Researcher: The target is a peptidase from Streptomyces, with this sequence: MTYYAIAPGHQVNVRRGPSTDSELVKVLPQGSSVPIRCQSRGETVSGPCGTTDIWDCIAPGQYVSDAYVKTGSSDFVAARCSG

The starting nanobody, numbered sequentially along its chain, is: QVQLVESGGGLVQAGDSLRLSCAASGRTLSIAAMAWFRQAPGKEREFVAAILWFIETTYYADSVRGRFTISKDNAKNTVNLRMNSLKSEDTAIYYCAALAGDGASTRFPAKYFQYWGQGTQVTVSS

Computed backbone of the complex, before any changes:
């Protein structure tokens, strides 16, 4: 399974769903890497990797905004989440 | 949009304490961090302190570490800067700033912050 680094020098919130209105599950510290199980569109977020409405499902019920994940792409890099 | 209003500045003597407040309104749920910056006459704006919005981890410039304390009041959506043992070198306009997003840097260059207050003057006389 491919892991992607969180933007260098950044930490990122992990949310229950693909929005900042969703429950905060935990915070990933700087230096973290995450798998992307699937991706969804959600709230638009600005971050170090750009402005995007793409969210990465990293585990069941755990989403991070793609604006903080170094995928090397501004587009989807994994399958869309079933939803 | 987030709106920031600073208060609490003034003229004090060296060695005194002062408390600055920054009230945030608008879409405060999207704030990832709040920070204080300051600018003395003829100098560039410099980082003073930051607090991460949700986990409340704090960061300080070396020049203020141990003297200044940043804290958050969740009930009032305010961030406070308690400044103890003030020195003449602390004289500056102090600006509150907010970083929007869903994560934060451990470094806080001014260019990362999207929202700024009008500033409040702190003057420390000897």
């Amino acid at each position: 399974m491919t892991y992607y680094a969180i933007a260098p020098g950044h930490q990122v919130n992990v949310r229950r769903g693909p929005s900042t209105d969703s429950e905060l599950v935990k915070v990933l510290p700087q230096g973290s890497s995450v798998p992307i199980r699937c991706q969804s569109r959600g709230e638009t977020v600005s971050g170090p990797c750009g402005t995007t409405d793409i969210w990465d499902c990293i585990a069941p019920g755990q989403y991070v905004s793609d604006a903080y994940v170094k995928t090397g792409s501004s587009d989807f890099v994994a399958a869309r989440c079933s939803g | 949009q987030v709106q920031l209003v600073e208060s609490g500045g003034g003229l004090v003597q060296a060695g005194d304490s002062l408390r600055l407040s920054c009230a945030a309104s608008g879409r405060t749920l999207s704030i990832a961090a709040m920070a204080w910056f300051r600018q003395a006459p003829g100098k560039e704006r410099e980082f003073v302190a930051a607090i991460l919005w949700f986990i409340e981890t704090t960061y300080y410039a070396d020049s203020v570490r141990g003297r200044f304390t940043i804290s958050k009041d969740n009930a009032k959506n305010t961030v406070n800067l308690r400044m103890n043992s003030l020195k003449s070198e602390d004289t500056a306009i102090y600006y509150c700033a907010a970083l929007a997003g869903d994560g934060a840097s451990t470094r806080f260059p001014a260019k990362y912050f999207q929202y700024w207050g009008q500033g409040t003057q702190v003057t420390v006389s000897s």

Modeller: All structures and effects here are predictions, and real binding may differ.

Researcher: Is S105G with K111E in the nanobody expected to enhance or reduce affinity?

Modeller: It is expected to enhance it greatly, and this design becomes the baseline. In CDR3, Ser105 hydrogen-bonds to the backbone of target Gly9 and rests against His10, whereas glycine only grazes them. Neither lysine nor glutamate at 111 keeps contact with the target. Elsewhere, binder Arg27 gains a salt bridge to target Asp21, and binder Phe54 gains packing against target Asn13. Glycine may let the loop settle better, but the charge reversal could also contribute.

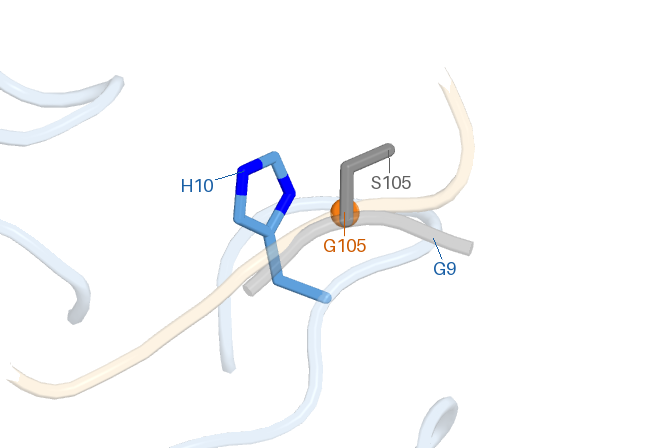
S105G beside target Gly9 and His10, with the old side chain gray, the new one orange and target residues blue. Only one of the repeated predictions is pictured each time, with dashes for its possible hydrogen bonds; the description keeps to bonds found in a majority of the models.

Researcher: If L52I and G103E were made, would binding suffer?

Modeller: Yes, predicted binding would suffer badly. In the baseline, CDR2's Leu52 lies against target Gln11, and the backbone of CDR3's Gly103 hydrogen-bonds to target Tyr68. The variant cannot be placed reliably, so its contacts are unknown. Glutamate may crowd a close backbone approach, though isoleucine could share the blame.

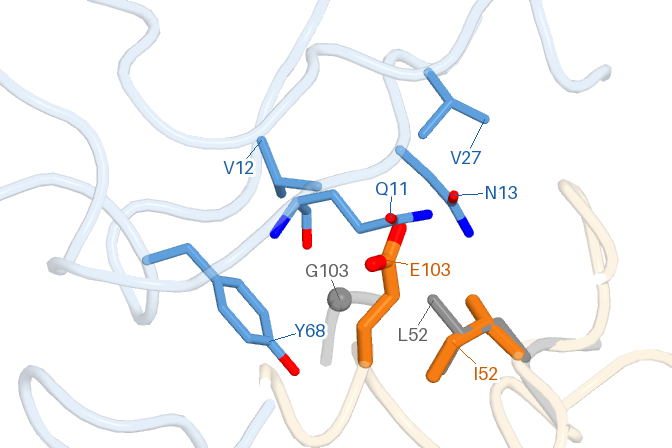
L52I and G103E laid onto the baseline pose, with target Gln11, Val12, Asn13, Val27 and Tyr68.

Researcher: Is F54P with G103V a gain, a loss or neutral for binding?

Modeller: A large predicted loss, with no dependable bound arrangement. Proline removes the CDR2 ring that lies against target Asn13 and Leu24, while valine adds a branched side chain where CDR3 meets target Tyr68. Either could upset the fit.

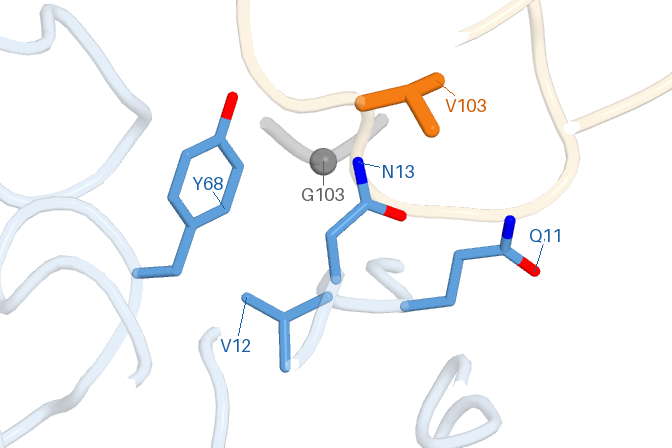
G103V with target Gln11, Val12, Asn13 and Tyr68.

Researcher: Good or bad for binding: D102M?

Modeller: Very bad, by prediction. Asp102 in CDR3 forms a salt bridge with target Arg15, hydrogen-bonds to Asn13 through both backbone and side chain, and bonds through its backbone to Tyr68. It also nestles against the target's Asn13, Arg15 and Thr20. With methionine, the docking becomes uncertain. As the only mutation here, it suggests that the short, charged carboxylate anchors a polar network that a longer, hydrophobic side chain cannot sustain.

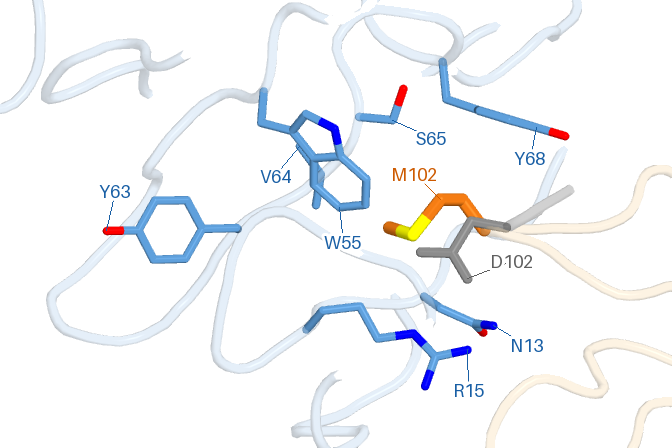
D102M among target residues including Asn13, Arg15, Trp55 and Tyr68.

Researcher: Should G103K with A104K raise or lower affinity?

Modeller: It is expected to lower it sharply. Both original CDR3 residues hydrogen-bond through their backbones, Gly103 to target Tyr68 and Ala104 to the backbone of target Gln11. The variant has no trustworthy placement. Long, charged lysines probably fit poorly where the chains run so close.

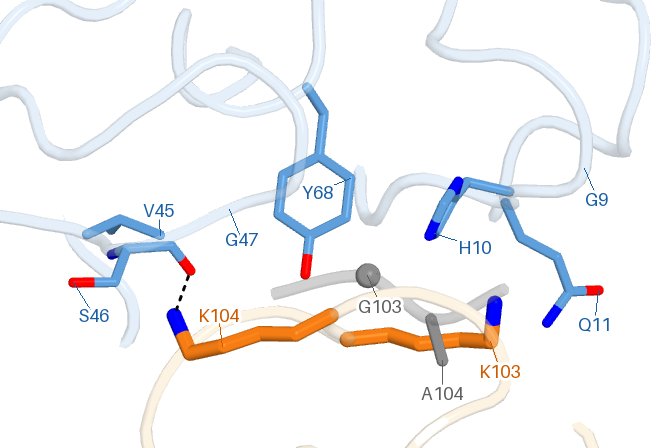
G103K and A104K near target Gly9, His10, Gln11, Val45 and Tyr68.

Researcher: Would binding suffer with L29K, I55V and F113M?

Modeller: No, it is predicted to improve, and all three join the baseline. In CDR1, Leu29 makes a backbone hydrogen bond to target Arg15, whereas lysine only brushes Arg15, Thr20 and Asp21. In CDR2, the smaller Val55 keeps isoleucine's packing against target Val27 but loses that against Gln11. Position 113 in CDR3 has no lasting target contact either way. These contacts do not explain the gain, and no mutation can be credited separately.

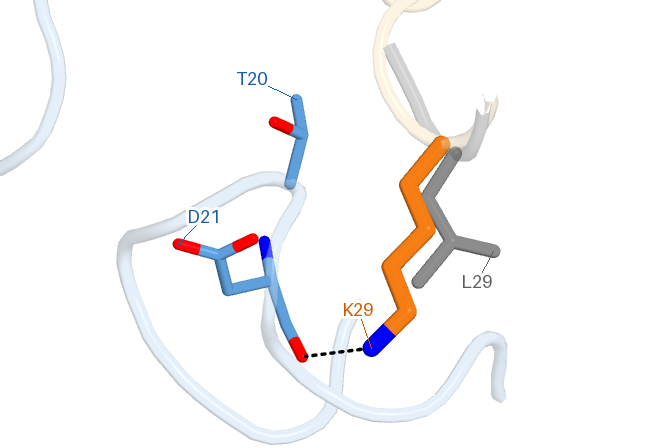
L29K beside target Thr20 and Asp21.

Researcher: Gain, loss or neutral for binding: S30E with G103L?

Modeller: A heavy loss in the prediction, leaving the binding mode unresolved. Ser30 in CDR1 only skims target Thr20, while Gly103 supplies the backbone bond to target Tyr68. Leucine's bulk is a plausible cause, but this pair cannot separate it from the added negative charge.

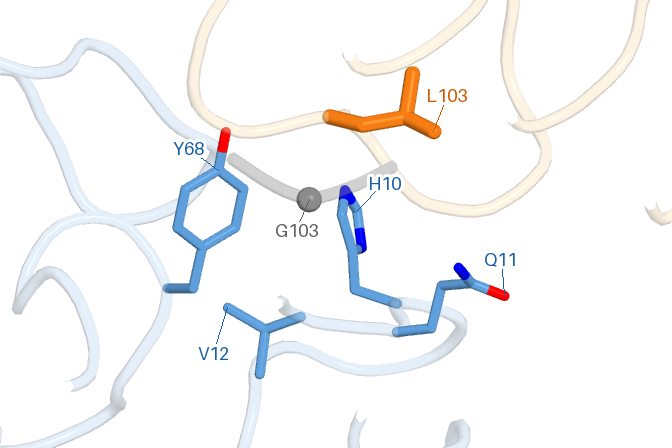
G103L laid onto the baseline pose, with target His10, Gln11, Val12 and Tyr68.

Researcher: Are L52F and F54I together good or bad for binding?

Modeller: Bad, as modelled. Phenylalanine at 52 packs against target Gln11 as leucine does, but isoleucine at 54 hardly reaches target Asn13 and Leu24, which the original ring covers. Binder Asp102 gains a backbone hydrogen bond to target Asn13, yet the design still falls behind. Losing the broad aromatic face at 54 is a likely cause, though it is not isolated.

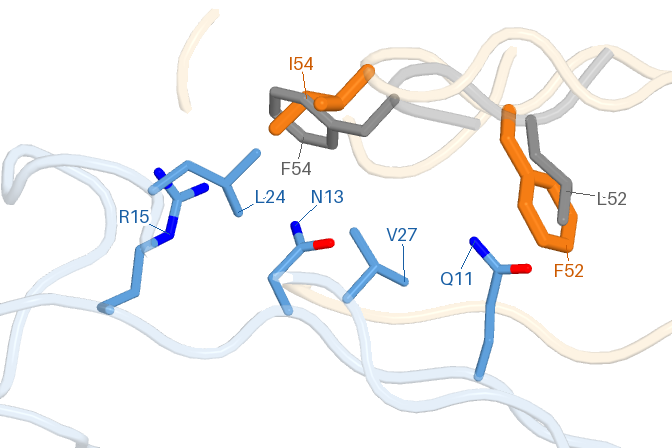
L52F and F54I with target Gln11, Asn13, Arg15, Leu24 and Val27.

Researcher: Is the combination of R27H, F54Y and G103A expected to enhance or reduce affinity?

Modeller: It is expected to reduce it greatly, and no reliable complex emerges. Arg27 in CDR1 forms salt bridges with target Asp21 and Glu43 and hydrogen-bonds to Thr20. Histidine is shorter and mostly uncharged, so it would struggle to do the same. Tyrosine adds a hydroxyl near target Asn13 and Leu24, and alanine adds a methyl where the loop meets Tyr68. Any of these could contribute.

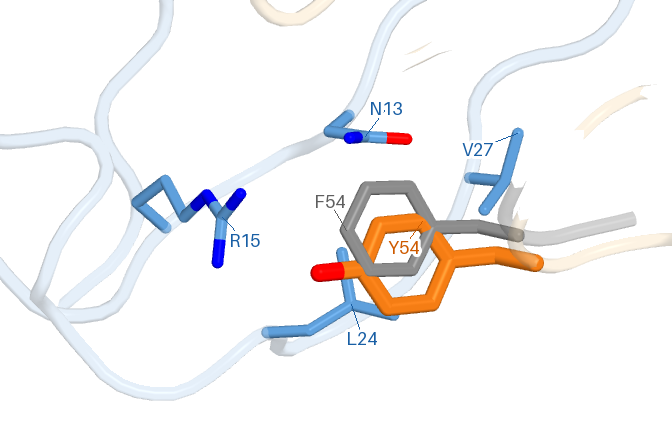
F54Y with target Asn13, Arg15, Leu24 and Val27.

Researcher: If S30Y were made, would binding suffer?

Modeller: Yes, modelled binding would suffer. Tyrosine packs against target Thr20, which serine scarcely reaches, so the contacts do not account for the decline. More contact at this CDR1 position does not necessarily make a better design.

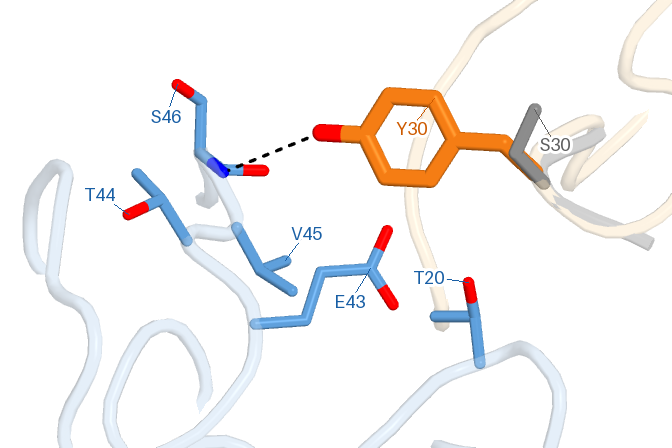
S30Y near target Thr20, Glu43, Thr44, Val45 and Ser46.

Researcher: How would you label R27K, K29L and G105L together: gain, loss or neutral?

Modeller: A large loss of predicted binding. Lys27 keeps the positive charge but none of arginine's links to target Thr20, Asp21 and Glu43, and Leu29 makes no stable contact. Leu105 now presses against target Gly9 and His10. Binder Phe54 shifts from target Asn13 and Leu24 onto Arg15, binder Ser30 settles against target Thr20, and binder Asp102 adds a backbone bond to target Asn13. The interface seems to rearrange, with new contacts that fail to make up for those lost.

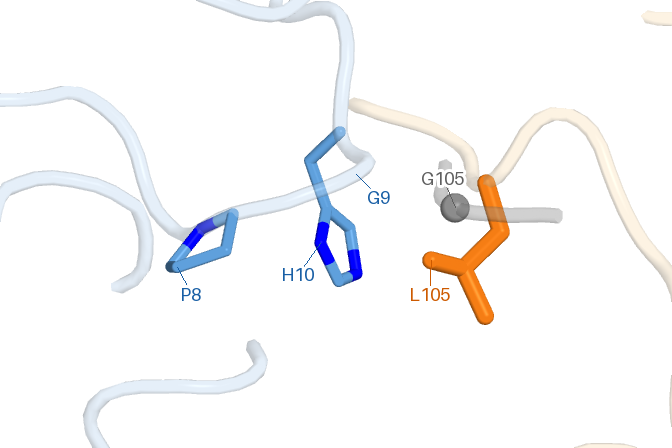
G105L beside target Pro8, Gly9 and His10.

Researcher: Good or bad for binding: G101V with G103P?

Modeller: Predicted to be very bad, with the nanobody's position left uncertain. Gly101 in CDR3 lightly touches target Val45, Ser46 and Tyr68, and valine may need more room. Proline at 103 restricts the backbone and removes its amide hydrogen, which could disrupt the bond to target Tyr68.

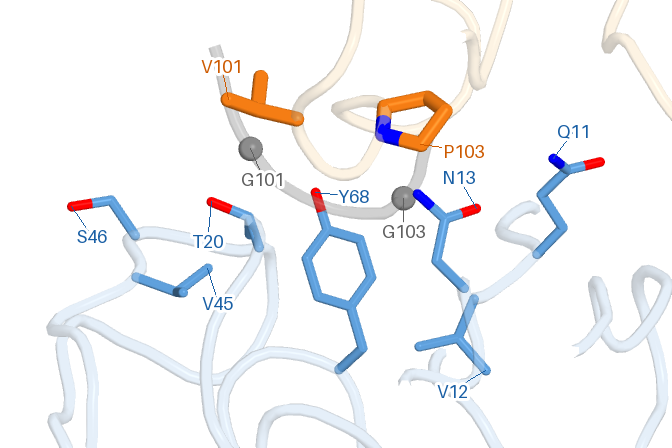
G101V and G103P near target Gln11, Asn13, Val45, Ser46 and Tyr68.

Researcher: Should K29L, F54Y and A104S together enhance or reduce affinity?

Modeller: They are expected to reduce it. Leu29 replaces lysine's light touches with a backbone bond to target Arg15 and packing against Asp21. Tyr54 retains the ring's contacts with target Asn13 and Leu24 and adds a hydrogen bond to Arg15. Ser104 preserves the backbone pairing with target Gln11. Nothing in these contacts explains the setback.

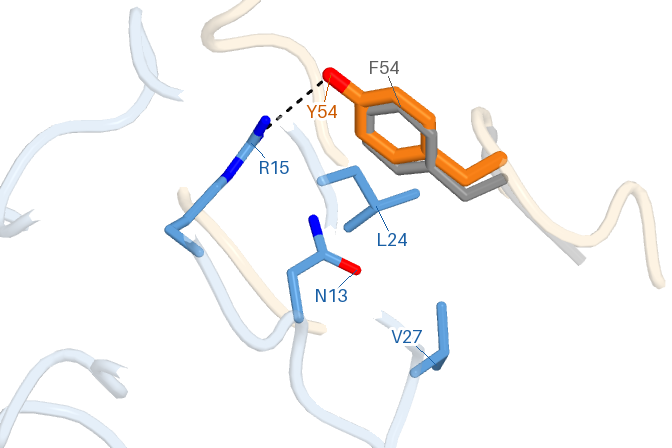
F54Y alongside target Asn13, Arg15, Leu24 and Val27.

Researcher: Would binding suffer from G103L alone?

Modeller: Yes, severely, according to the prediction. Replacing the glycine that bonds to target Tyr68 is enough to leave no credible docked structure. Designs carrying glutamate, valine, lysine, proline or even alanine here also fare much worse, although each includes other mutations. The likely inference is that this spot needs glycine's small size or backbone freedom.

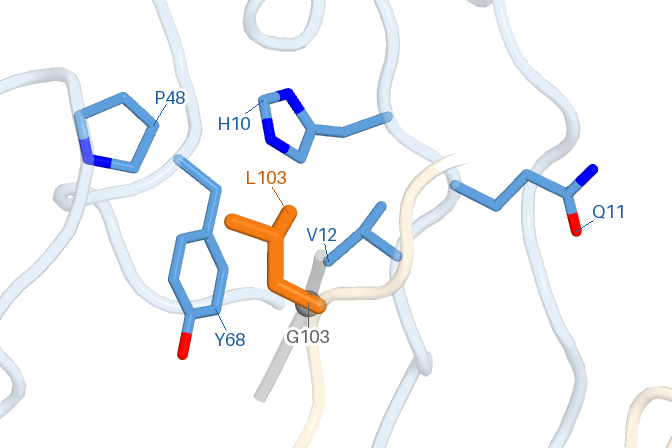
G103L with target His10, Gln11, Val12, Pro48 and Tyr68.

Researcher: Is R27Y with G101E a gain, a loss or neutral?

Modeller: A major loss in computed binding, with a pose too uncertain to interpret. Tyrosine cannot reproduce arginine's salt bridges to target Asp21 and Glu43. Glutamate at 101 brings bulk and charge where glycine just skirts target Val45, Ser46 and Tyr68. Both may make the binder a poorer match for this partly acidic surface.

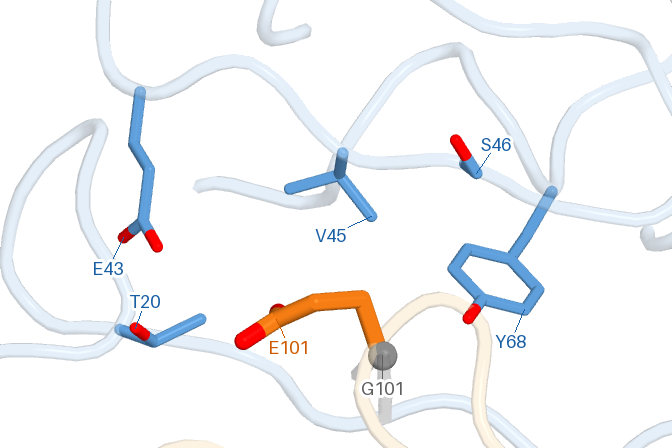
G101E laid onto the baseline pose, with target Thr20, Glu43, Val45, Ser46 and Tyr68.

Researcher: Is Y112D good or bad for binding?

Modeller: Good, as predicted, and it enters the baseline. Neither tyrosine nor aspartate at this CDR3 position holds a contact with the target, so the interface offers no direct explanation. An effect on loop shape or overall charge is possible.

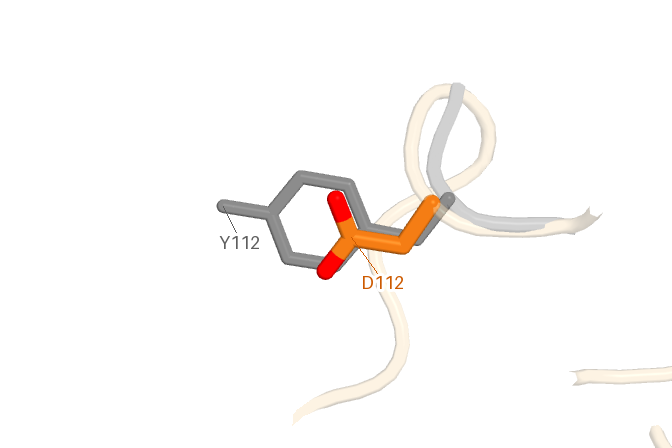
Y112D, with no target residue close enough to be drawn.

Researcher: Are R27G, F54N and D102I together expected to enhance or reduce affinity?

Modeller: They are expected to reduce it steeply, and the variant finds no convincing placement. It gives up the arginine that pairs with target Asp21 and Glu43, the ring against Asn13 and Leu24, and the carboxylate that engages Asn13 and Arg15. D102M suggests that losing the aspartate could suffice, but the individual costs here are unknown.

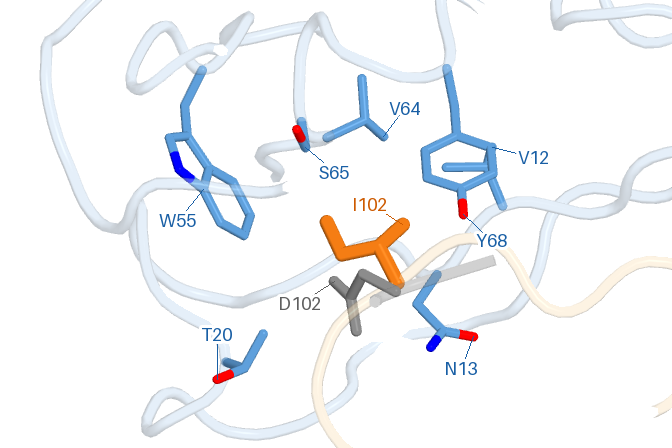
D102I among target residues including Asn13, Thr20, Trp55 and Tyr68.

Researcher: If M34V and Q114N were made, would binding suffer?

Modeller: No, predicted binding would actually improve, so both are kept. Neither position 34 in CDR1 nor 114 in CDR3 consistently touches the target, before or after. Elsewhere, binder Tyr59 gains a hydrogen bond to target Gln30, and binder Thr106 gains packing against target Gly9. The pair may adjust how the loops sit, though their separate roles are unresolved.

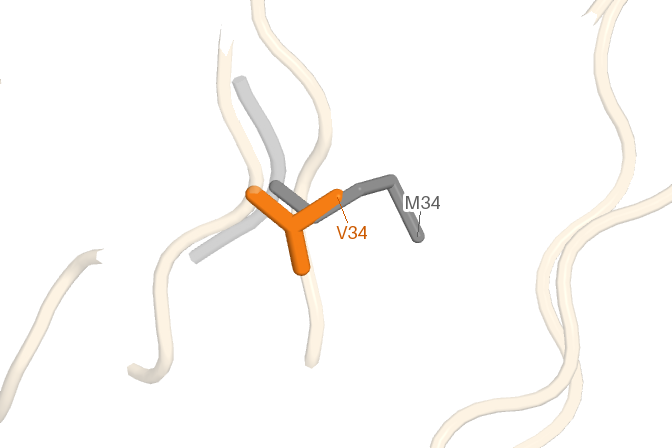
M34V, with no target residue near enough to be shown.

Researcher: Which design is best overall?

Modeller: That last one, which carries L29K, M34V, I55V, S105G, K111E, Y112D, F113M and Q114N. It is predicted to bind far better than the starting nanobody, and its interface is modelled with confidence. Its sequence is: QVQLVESGGGLVQAGDSLRLSCAASGRTKSIAAVAWFRQAPGKEREFVAAILWFVETTYYADSVRGRFTISKDNAKNTVNLRMNSLKSEDTAIYYCAALAGDGAGTRFPAEDMNYWGQGTQVTVSS

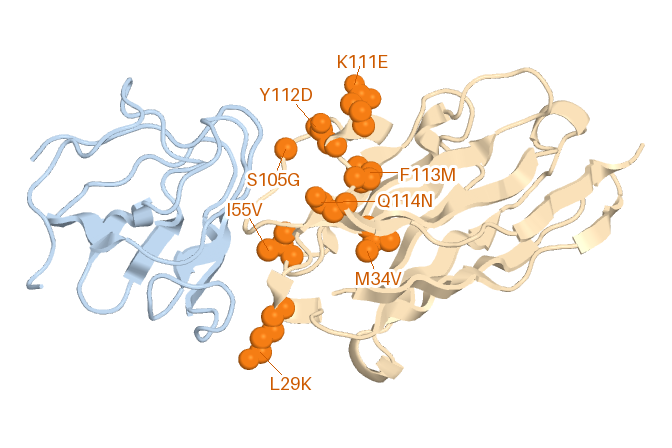
The final complex, with the target pale blue, the binder pale orange and side chains that differ from the start as orange spheres.

Researcher: What does this target want from a binder?

Modeller: The predictions favor a CDR3 that brings its backbone close to the target. Binder Asp102 engages target Asn13, Arg15, Thr20 and Tyr68. The small binder residues Gly103, Ala104 and Gly105 follow, making backbone bonds to target Tyr68, Gln11 and His10 respectively. Aspartate at 102 and glycine at 103 have the firmest support, since single mutations isolate both.

Around that core, the predictions favor arginine at binder position 27 for target Asp21 and Glu43, and phenylalanine at 54 against target Asn13 and Leu24, although this evidence comes from combined mutations. The binder's modest hydrophobic residues Leu52 and Val55 meet target Gln11 and Val27, while its Thr57 and Tyr59 hydrogen-bond to target Gln11 and Gln30.

The predictions argue against adding bulk along binder positions 101 to 105, replacing Asp102 with a hydrophobic residue, giving up Arg27 or Phe54, or putting tyrosine at 30. They favor keeping the core intact and exploring positions off the interface, such as 112, where a mutation can help without adding a contact.